The target is the Impact N-terminal domain-containing protein from Mycoplasmatota.

Target sequence: MDELIIKKSRFISFVYLIKSKEHIKKVIDTLWLEHKKARHICYAFNFIDENGIINAGFNDDGEPKNTAGKAIYDIILLKKMSNVLVVTIRYFGGILLGAGGLIKAYRKSSSNAINSFIERG

Starting minibinder sequence: DVNYAAFSDEELADAVEQGLNDIKHVVRRKGVGGLDEDDWRDFAAILRQIPELVRLLRENARRQ

This is the structural model for those sequences.
Amino acid sequence: MDELIIKKSRFISFVYLIKSKEHIKKVIDTLWLEHKKARHICYAFNFIDENGIINAGFNDDGEPKNTAGKAIYDIILLKKMSNVLVVTIRYFGGILLGAGGLIKAYRKSSSNAINSFIERG
Amino acid sequence: DVNYAAFSDEELADAVEQGLNDIKHVVRRKGVGGLDEDDWRDFAAILRQIPELVRLLRENARRQ
Repeated sequence: MDELIIKKSRFISFVYLIKSKEHIKKVIDTLWLEHKKARHICYAFNFIDENGIINAGFNDDGEPKNTAGKAIYDIILLKKMSNVLVVTIRYFGGILLGAGGLIKAYRKSSSNAINSFIERG
Repeated sequence: DVNYAAFSDEELADAVEQGLNDIKHVVRRKGVGGLDEDDWRDFAAILRQIPELVRLLRENARRQ
């Protein structure tokens, strides 16, 4: 489990291979059960489903619009990842970062998780 | 820990917005009756910081 701490806020990111939106729902539901004290569980994805249709999107989960899910999505595209769901969980750490700080943290945490995913093969 | 006096006006405003959004998000998700001790602790931390952020914004405006 890779954890990033920025100004006492904890950002924990996971990478999943996925093939359907149903799998995304199951992953997100499970993470909420496992991380009940998380303030936000944000995610982004792209994959090609069984019918060859491209599915891509993101979810900011109550963070300011286009700060969390969008940041993760941009990293998926930058690293040319395919058939993945990337999830970043944020715990409040007592210090307010602002939208700019949040964007940087989500980008860094998701980038680290993707790099680790690639290294594991 | 964090030196808010070093924040730009935009960074100060962003921090206020983040804090209020976090409270709003938790209340919307859990409802008032579903809030626990950890939720109230986080809210208290946010609410303690907002007056300082606003004070700094007002000080900066007066210097112009």

Every structure and binding outcome here comes from prediction, and none from measurement.

## H25N and R29W

What do H25N and R29W do in the binder's first helix?

They are predicted to be tolerated without gain, so the starting design remains the template, the best design so far. N25 keeps the histidine's hydrogen bonds to the target backbone at R39 and D61 and adds bonds to H40 and D61. W29 still rests against target W32 and avoids the like charge of R39, but loses a backbone bond to A38. Gains and losses may cancel.

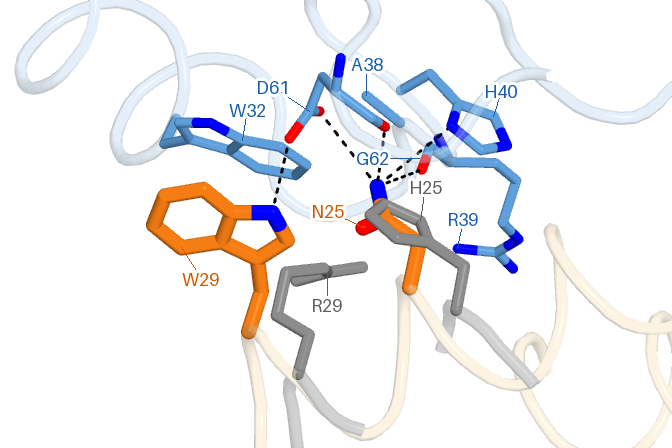
H25N and R29W near target W32, R39, H40 and D61, with old side chains gray, new ones orange and target residues blue. Dashes in these pictures mark polar contacts in a single prediction; the text counts only contacts that most of the models share.

## Q18E

How does Q18E, which adds a negative charge to the first helix, fare?

The modelled interaction gets stronger, and this variant becomes the template. Like the glutamine, E18 lies against target L96 and L102 and hydrogen-bonds to the backbone of L97 and G98. It also reaches target P64 and takes over from binder D22 in a salt bridge with target R90. These additions apparently outweigh the nearby negative charge of target E63.

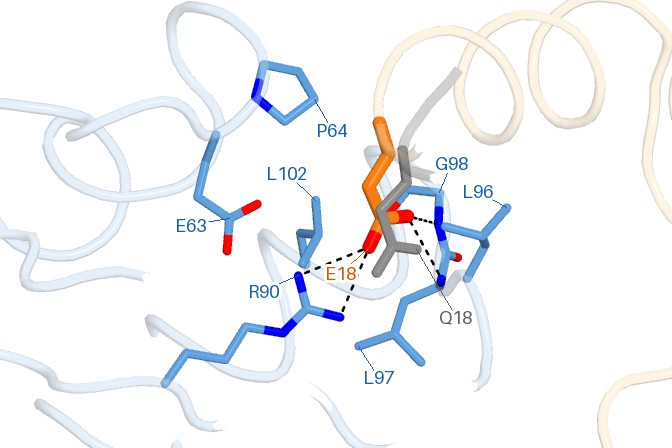
Q18E among target E63, P64, R90, L96, L97, G98 and L102.

## N21L and V54I

What comes of N21L in the first helix and V54I in the second?

The variant scores above the template, and both mutations are carried forward. N21 only grazes target G62 and P64, whereas leucine settles against the nonpolar ring of P64. Binder position 54 has no lasting target contact either way, so L21 is the likelier cause, though neither mutation is tested alone.

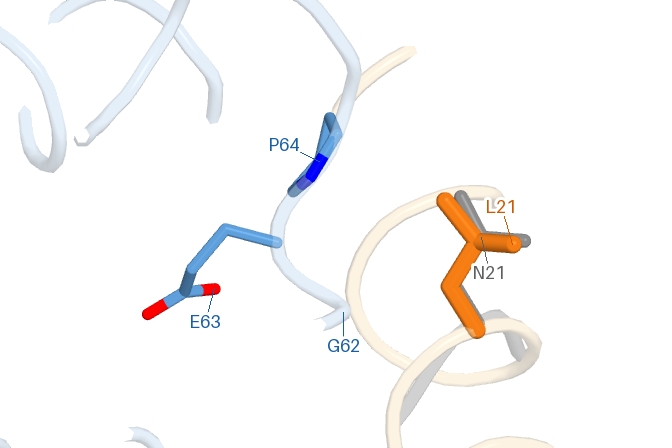
N21L beside target G62, E63 and P64.

## D14K and R29F

What happens when the first helix takes D14K and R29F?

The predicted effect is strongly negative. In the template, D14 touches target A99, while R29 leans on target W32 and hydrogen-bonds to the backbone of A38. Phenylalanine cannot make that side-chain bond, and lysine reverses a charge. The binder can no longer be placed reliably, and either mutation could be responsible.

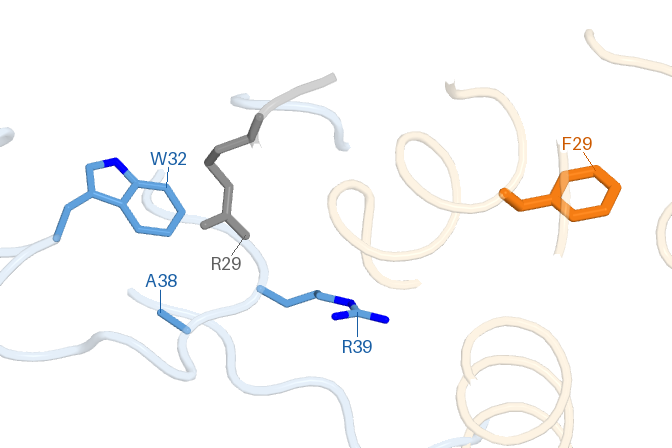
R29F laid onto the earlier design's pose, near target W32, A38 and R39.

## Y4V

Does Y4V, in the binder's opening loop, make a difference?

The modelled interaction gets weaker. Tyrosine hydrogen-bonds to the backbone of target L96, while the short valine makes no stable contact, probably for lack of reach. Binder V2 also loses touch with target K7.

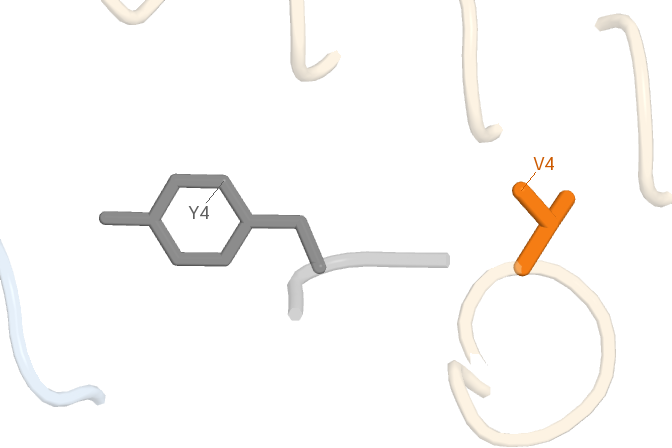
Y4V with the old binder laid onto the new pose and no target residue close enough to draw.

## D38W

How does the second helix respond to D38W?

The mutation is predicted to be severely damaging. Binder D38 forms a salt bridge with target K37, which the bulky, uncharged tryptophan cannot replace. Losing that charge pair is a plausible cause, but the variant's position is too uncertain to reveal new contacts.

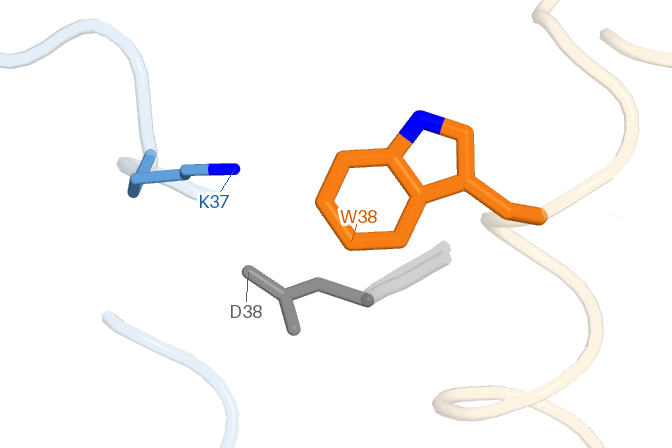
D38W laid onto the earlier design's pose, beside target K37.

## H25R

What does the longer, positive side chain of H25R bring to the first helix?

The variant scores below the template. Arginine gains a salt bridge with target D61 and reaches W32, but gives up the histidine's fit against H40 and G62. Binder D22 also loses its hydrogen bond to target H40. The new charge pair seems not to repay the disturbance around it.

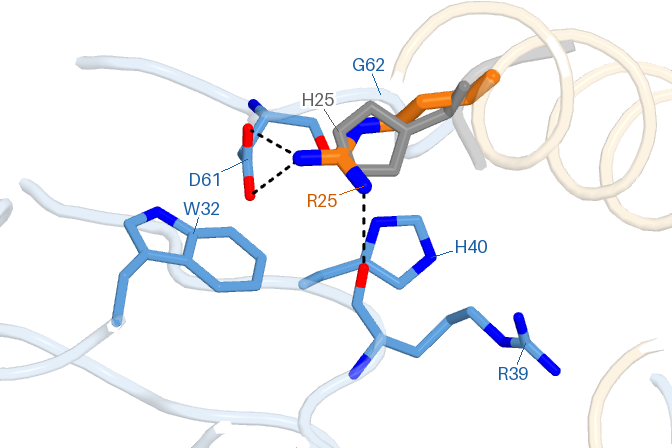
H25R among target W32, R39, H40, D61 and G62.

## E11K

What follows from reversing a first-helix charge with E11K?

The predicted effect is negative. E11 only brushes target G98, K11 makes no persistent contact, and binder H25 even gains a bond to the backbone of target D61. The contacts do not explain the decline.

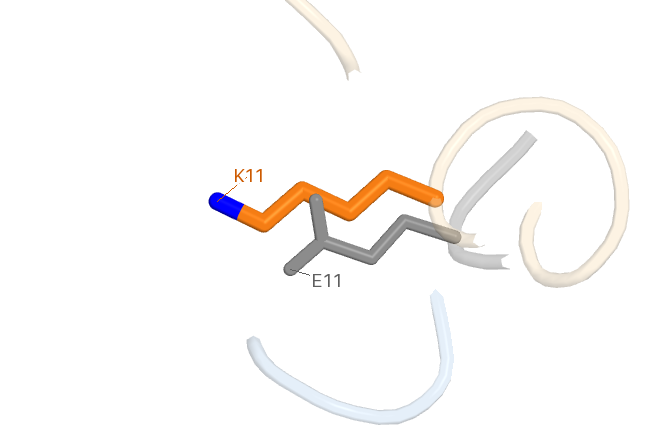
E11K, with no target residue close enough to draw.

## Y4L and E18W

How do Y4L in the loop and E18W in the first helix perform together?

The variant scores far below the template and has no dependable placement. Leucine lacks the hydroxyl that Y4 offers the backbone of target L96, and tryptophan cannot reproduce the salt bridge from E18 to target R90. Both losses may contribute.

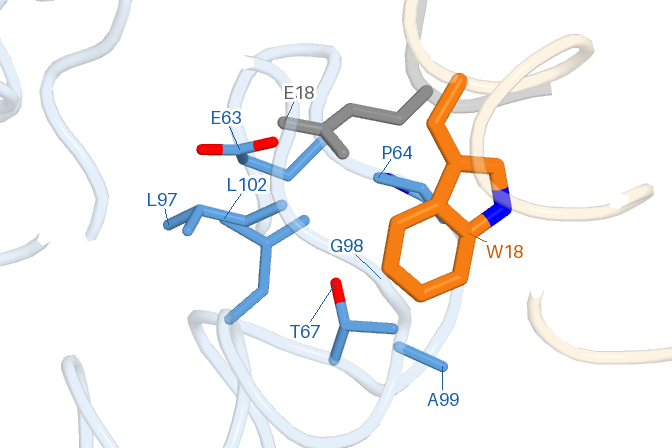
E18W near target E63, P64, L97, G98 and L102.

## Y4W and V16I

What about Y4W in the loop, paired with V16I in the first helix?

The predicted effect is neutral, and the template stays. W4 trades the tyrosine's backbone hydrogen bond for packing against target L96, while binder position 16 stays out of steady contact. A large aromatic ring may preserve the reach that valine lacks at position 4.

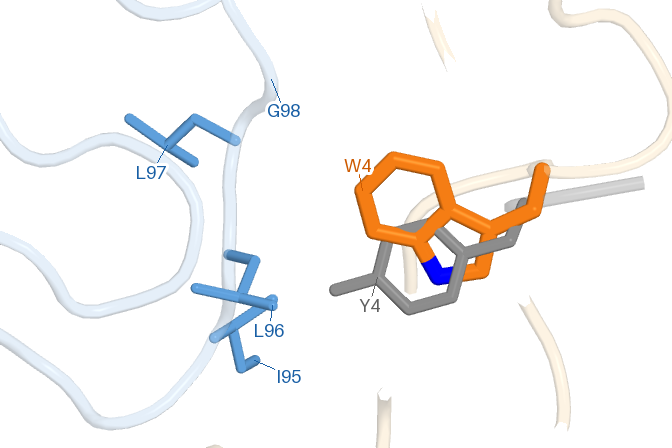
Y4W beside target I95, L96, L97 and G98.

## G19Y

What happens when G19Y adds a ring to the first helix?

The modelled interaction gets much weaker. Glycine, with no side chain, only just meets target L96. A tyrosine may be too large for that space, although the variant yields no trustworthy arrangement in which to check this.

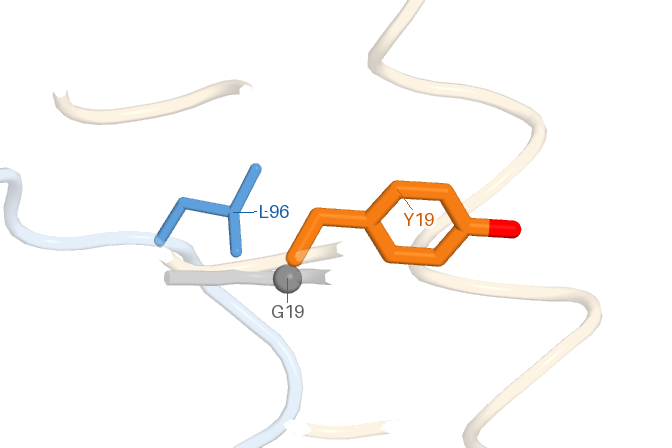
G19Y next to target L96.

## E18W and L21E

Where do E18W and L21E, a helical turn apart, leave the design?

It scores far below the template. The mutations remove both the glutamate that pairs with target R90 and the leucine that covers target P64, and the binder's placement becomes uncertain. A glutamate at position 21 apparently cannot stand in for the one at 18.

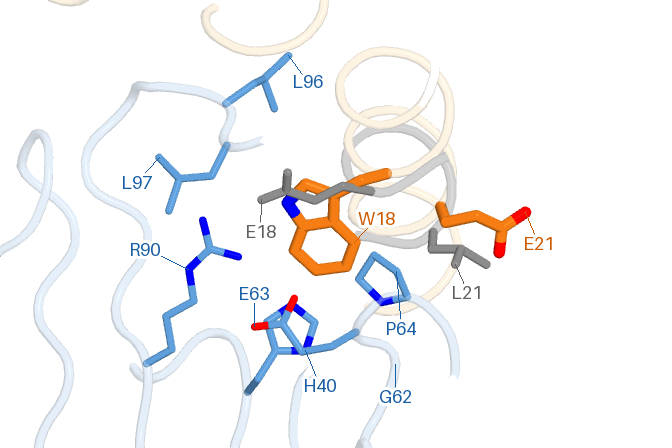
E18W and L21E near target E63, P64, R90 and L96.

## D1P

Does D1P, at the very start of the binder, matter?

It is predicted to be tolerated, with no advantage, and is not kept. Aspartate and proline both merely skim target K7, which suggests that this loop position contributes little.

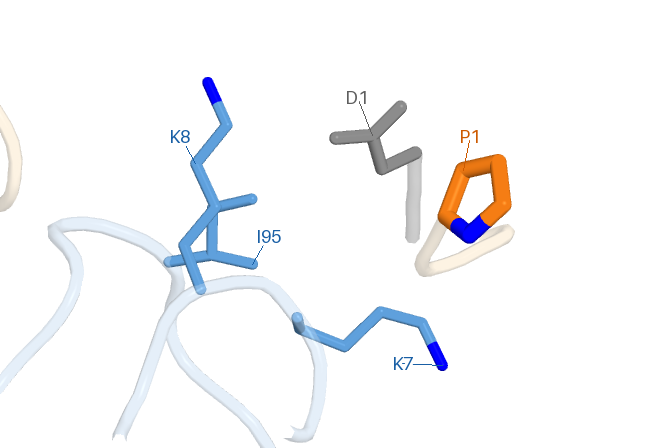
D1P near target K7, K8 and I95.

## E17D and E18R

What is the effect of the neighbouring mutations E17D and E18R?

They are predicted to be highly damaging, leaving no reliable binding geometry. Binder E17 has only marginal contact with target P64, but E18 pairs with target R90, which an arginine would be expected to repel. The charge reversal is the likelier cause, though it is not isolated here.

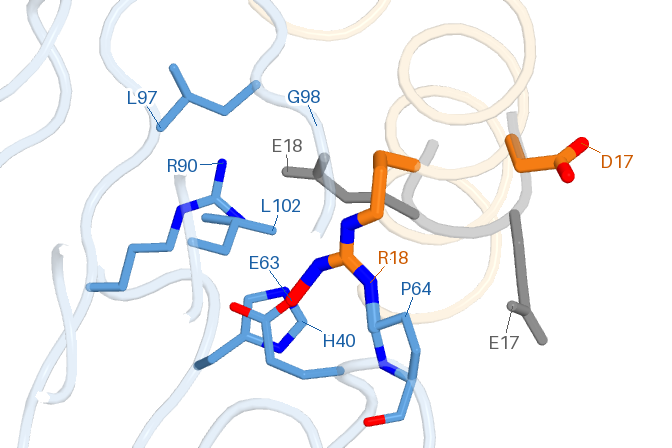
E17D and E18R near target H40, E63, P64 and R90.

## L21P

How does the first helix take L21P?

The modelled interaction gets far weaker, and the binder finds no convincing position. The leucine that rests on target P64 is gone. Proline also lacks the backbone hydrogen that a helix needs for bonding, so it may distort the stretch carrying binder E18 and H25.

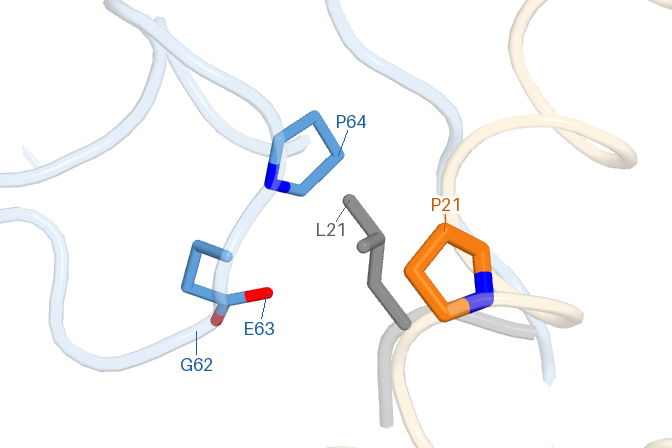
L21P beside target G62, E63 and P64.

## E18L and L21R

What results from combining E18L and L21R?

The predicted effect is strongly negative. L18 touches target P64, G98 and A99, but loses the R90 salt bridge and the backbone bonds to L97 and G98. R21 keeps contact with target P64 and bonds to the backbone of G62, while binder D22 switches its salt bridge from target R39 to R90. These new contacts seem a poor substitute for the glutamate's polar network.

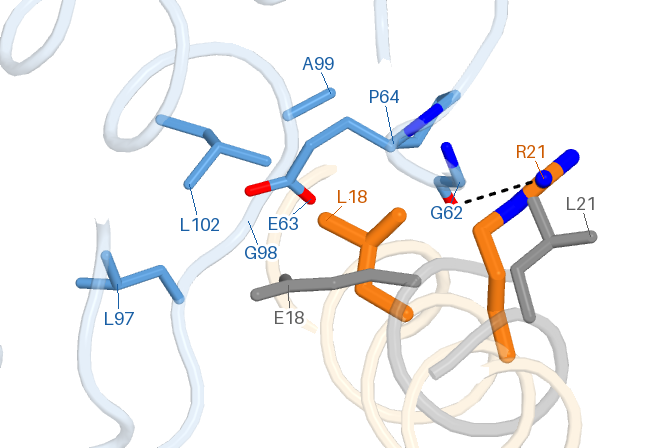
E18L and L21R near target G62, P64, L97, G98 and A99.

## A15F

What does enlarging a first-helix side chain with A15F do?

The variant scores far above the template and replaces it. Alanine hardly reaches target L96 and G98, whereas phenylalanine lies across L96, L97 and G98. Covering this nonpolar loop probably explains the gain, which comes even though binder Y4 loses its hydrogen bond to target L96.

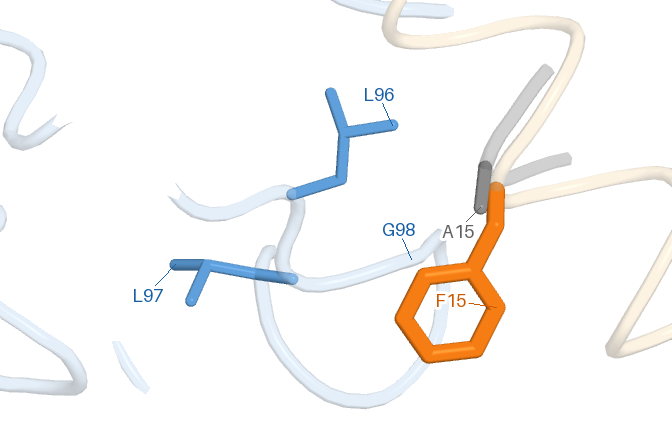
A15F beside target L96, L97 and G98.

## F15N and E18Y

How does the new template respond to F15N and E18Y?

The pair is predicted to be very damaging, and the binder's position becomes unreliable. Small, polar asparagine replaces the ring that covers target L96 through G98, and tyrosine lacks the charge to pair with target R90. Two anchors are probably lost at once.

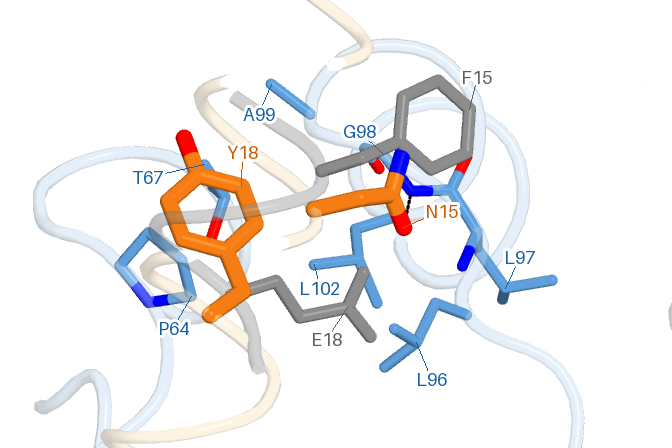
F15N and E18Y near target P64, L96, L97, G98 and L102.

## F7W and D22M

What do F7W in the loop and D22M in the first helix change?

The modelled interaction gets stronger, and both are kept. D22 has a salt bridge to target R39 and a hydrogen bond to H40, while the flexible, nonpolar methionine nestles against both and also reaches F92. Binder position 7 has no consistent target contact before or after. Packing by M22 may therefore drive the gain, but the two effects are not separated.

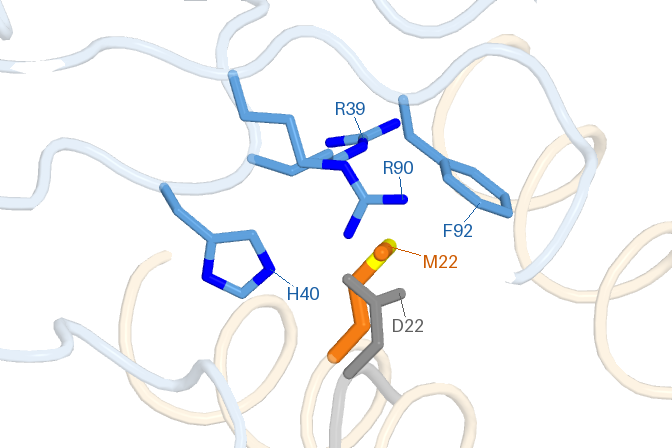
D22M among target R39, H40, R90 and F92.

## The resulting design

The best design carries F7W, A15F, Q18E, N21L, D22M and V54I. It scores far above the start, and its interface is confidently predicted.

Final sequence: DVNYAAWSDEELADFVEEGLLMIKHVVRRKGVGGLDEDDWRDFAAILRQIPELIRLLRENARRQ

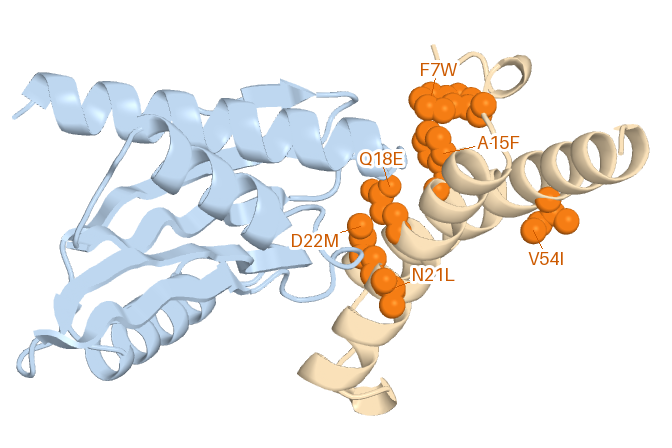
The whole final complex, with the target pale blue, the binder pale orange and side chains that differ from the start as orange spheres.

## What does this target want from a binder?

The predictions favor a glutamate at binder position 18, pairing with target R90 and bonding to the backbone of L97 and G98. Around it they favor nonpolar side chains: phenylalanine at 15 over the target's L96 loop and, on the evidence of paired mutations, leucine at 21 on P64 and methionine at 22 against R39, H40 and F92.

Binder position 25 suits a compact hydrogen-bonding residue facing target D61. In the second helix, acidic D38, D39 and D42 meet target K37 and R39, while I46 covers target F92 and Q49 bonds to the backbone of G94 and L96. Of these second-helix contacts, only D38 is tested.

The predictions disfavor bulk at binder position 19, proline at 21, arginine at 25, tryptophan at 38, valine at 4 and lysine at 11. Every variant that replaces E18 scores far below its template, although each also carries a second mutation.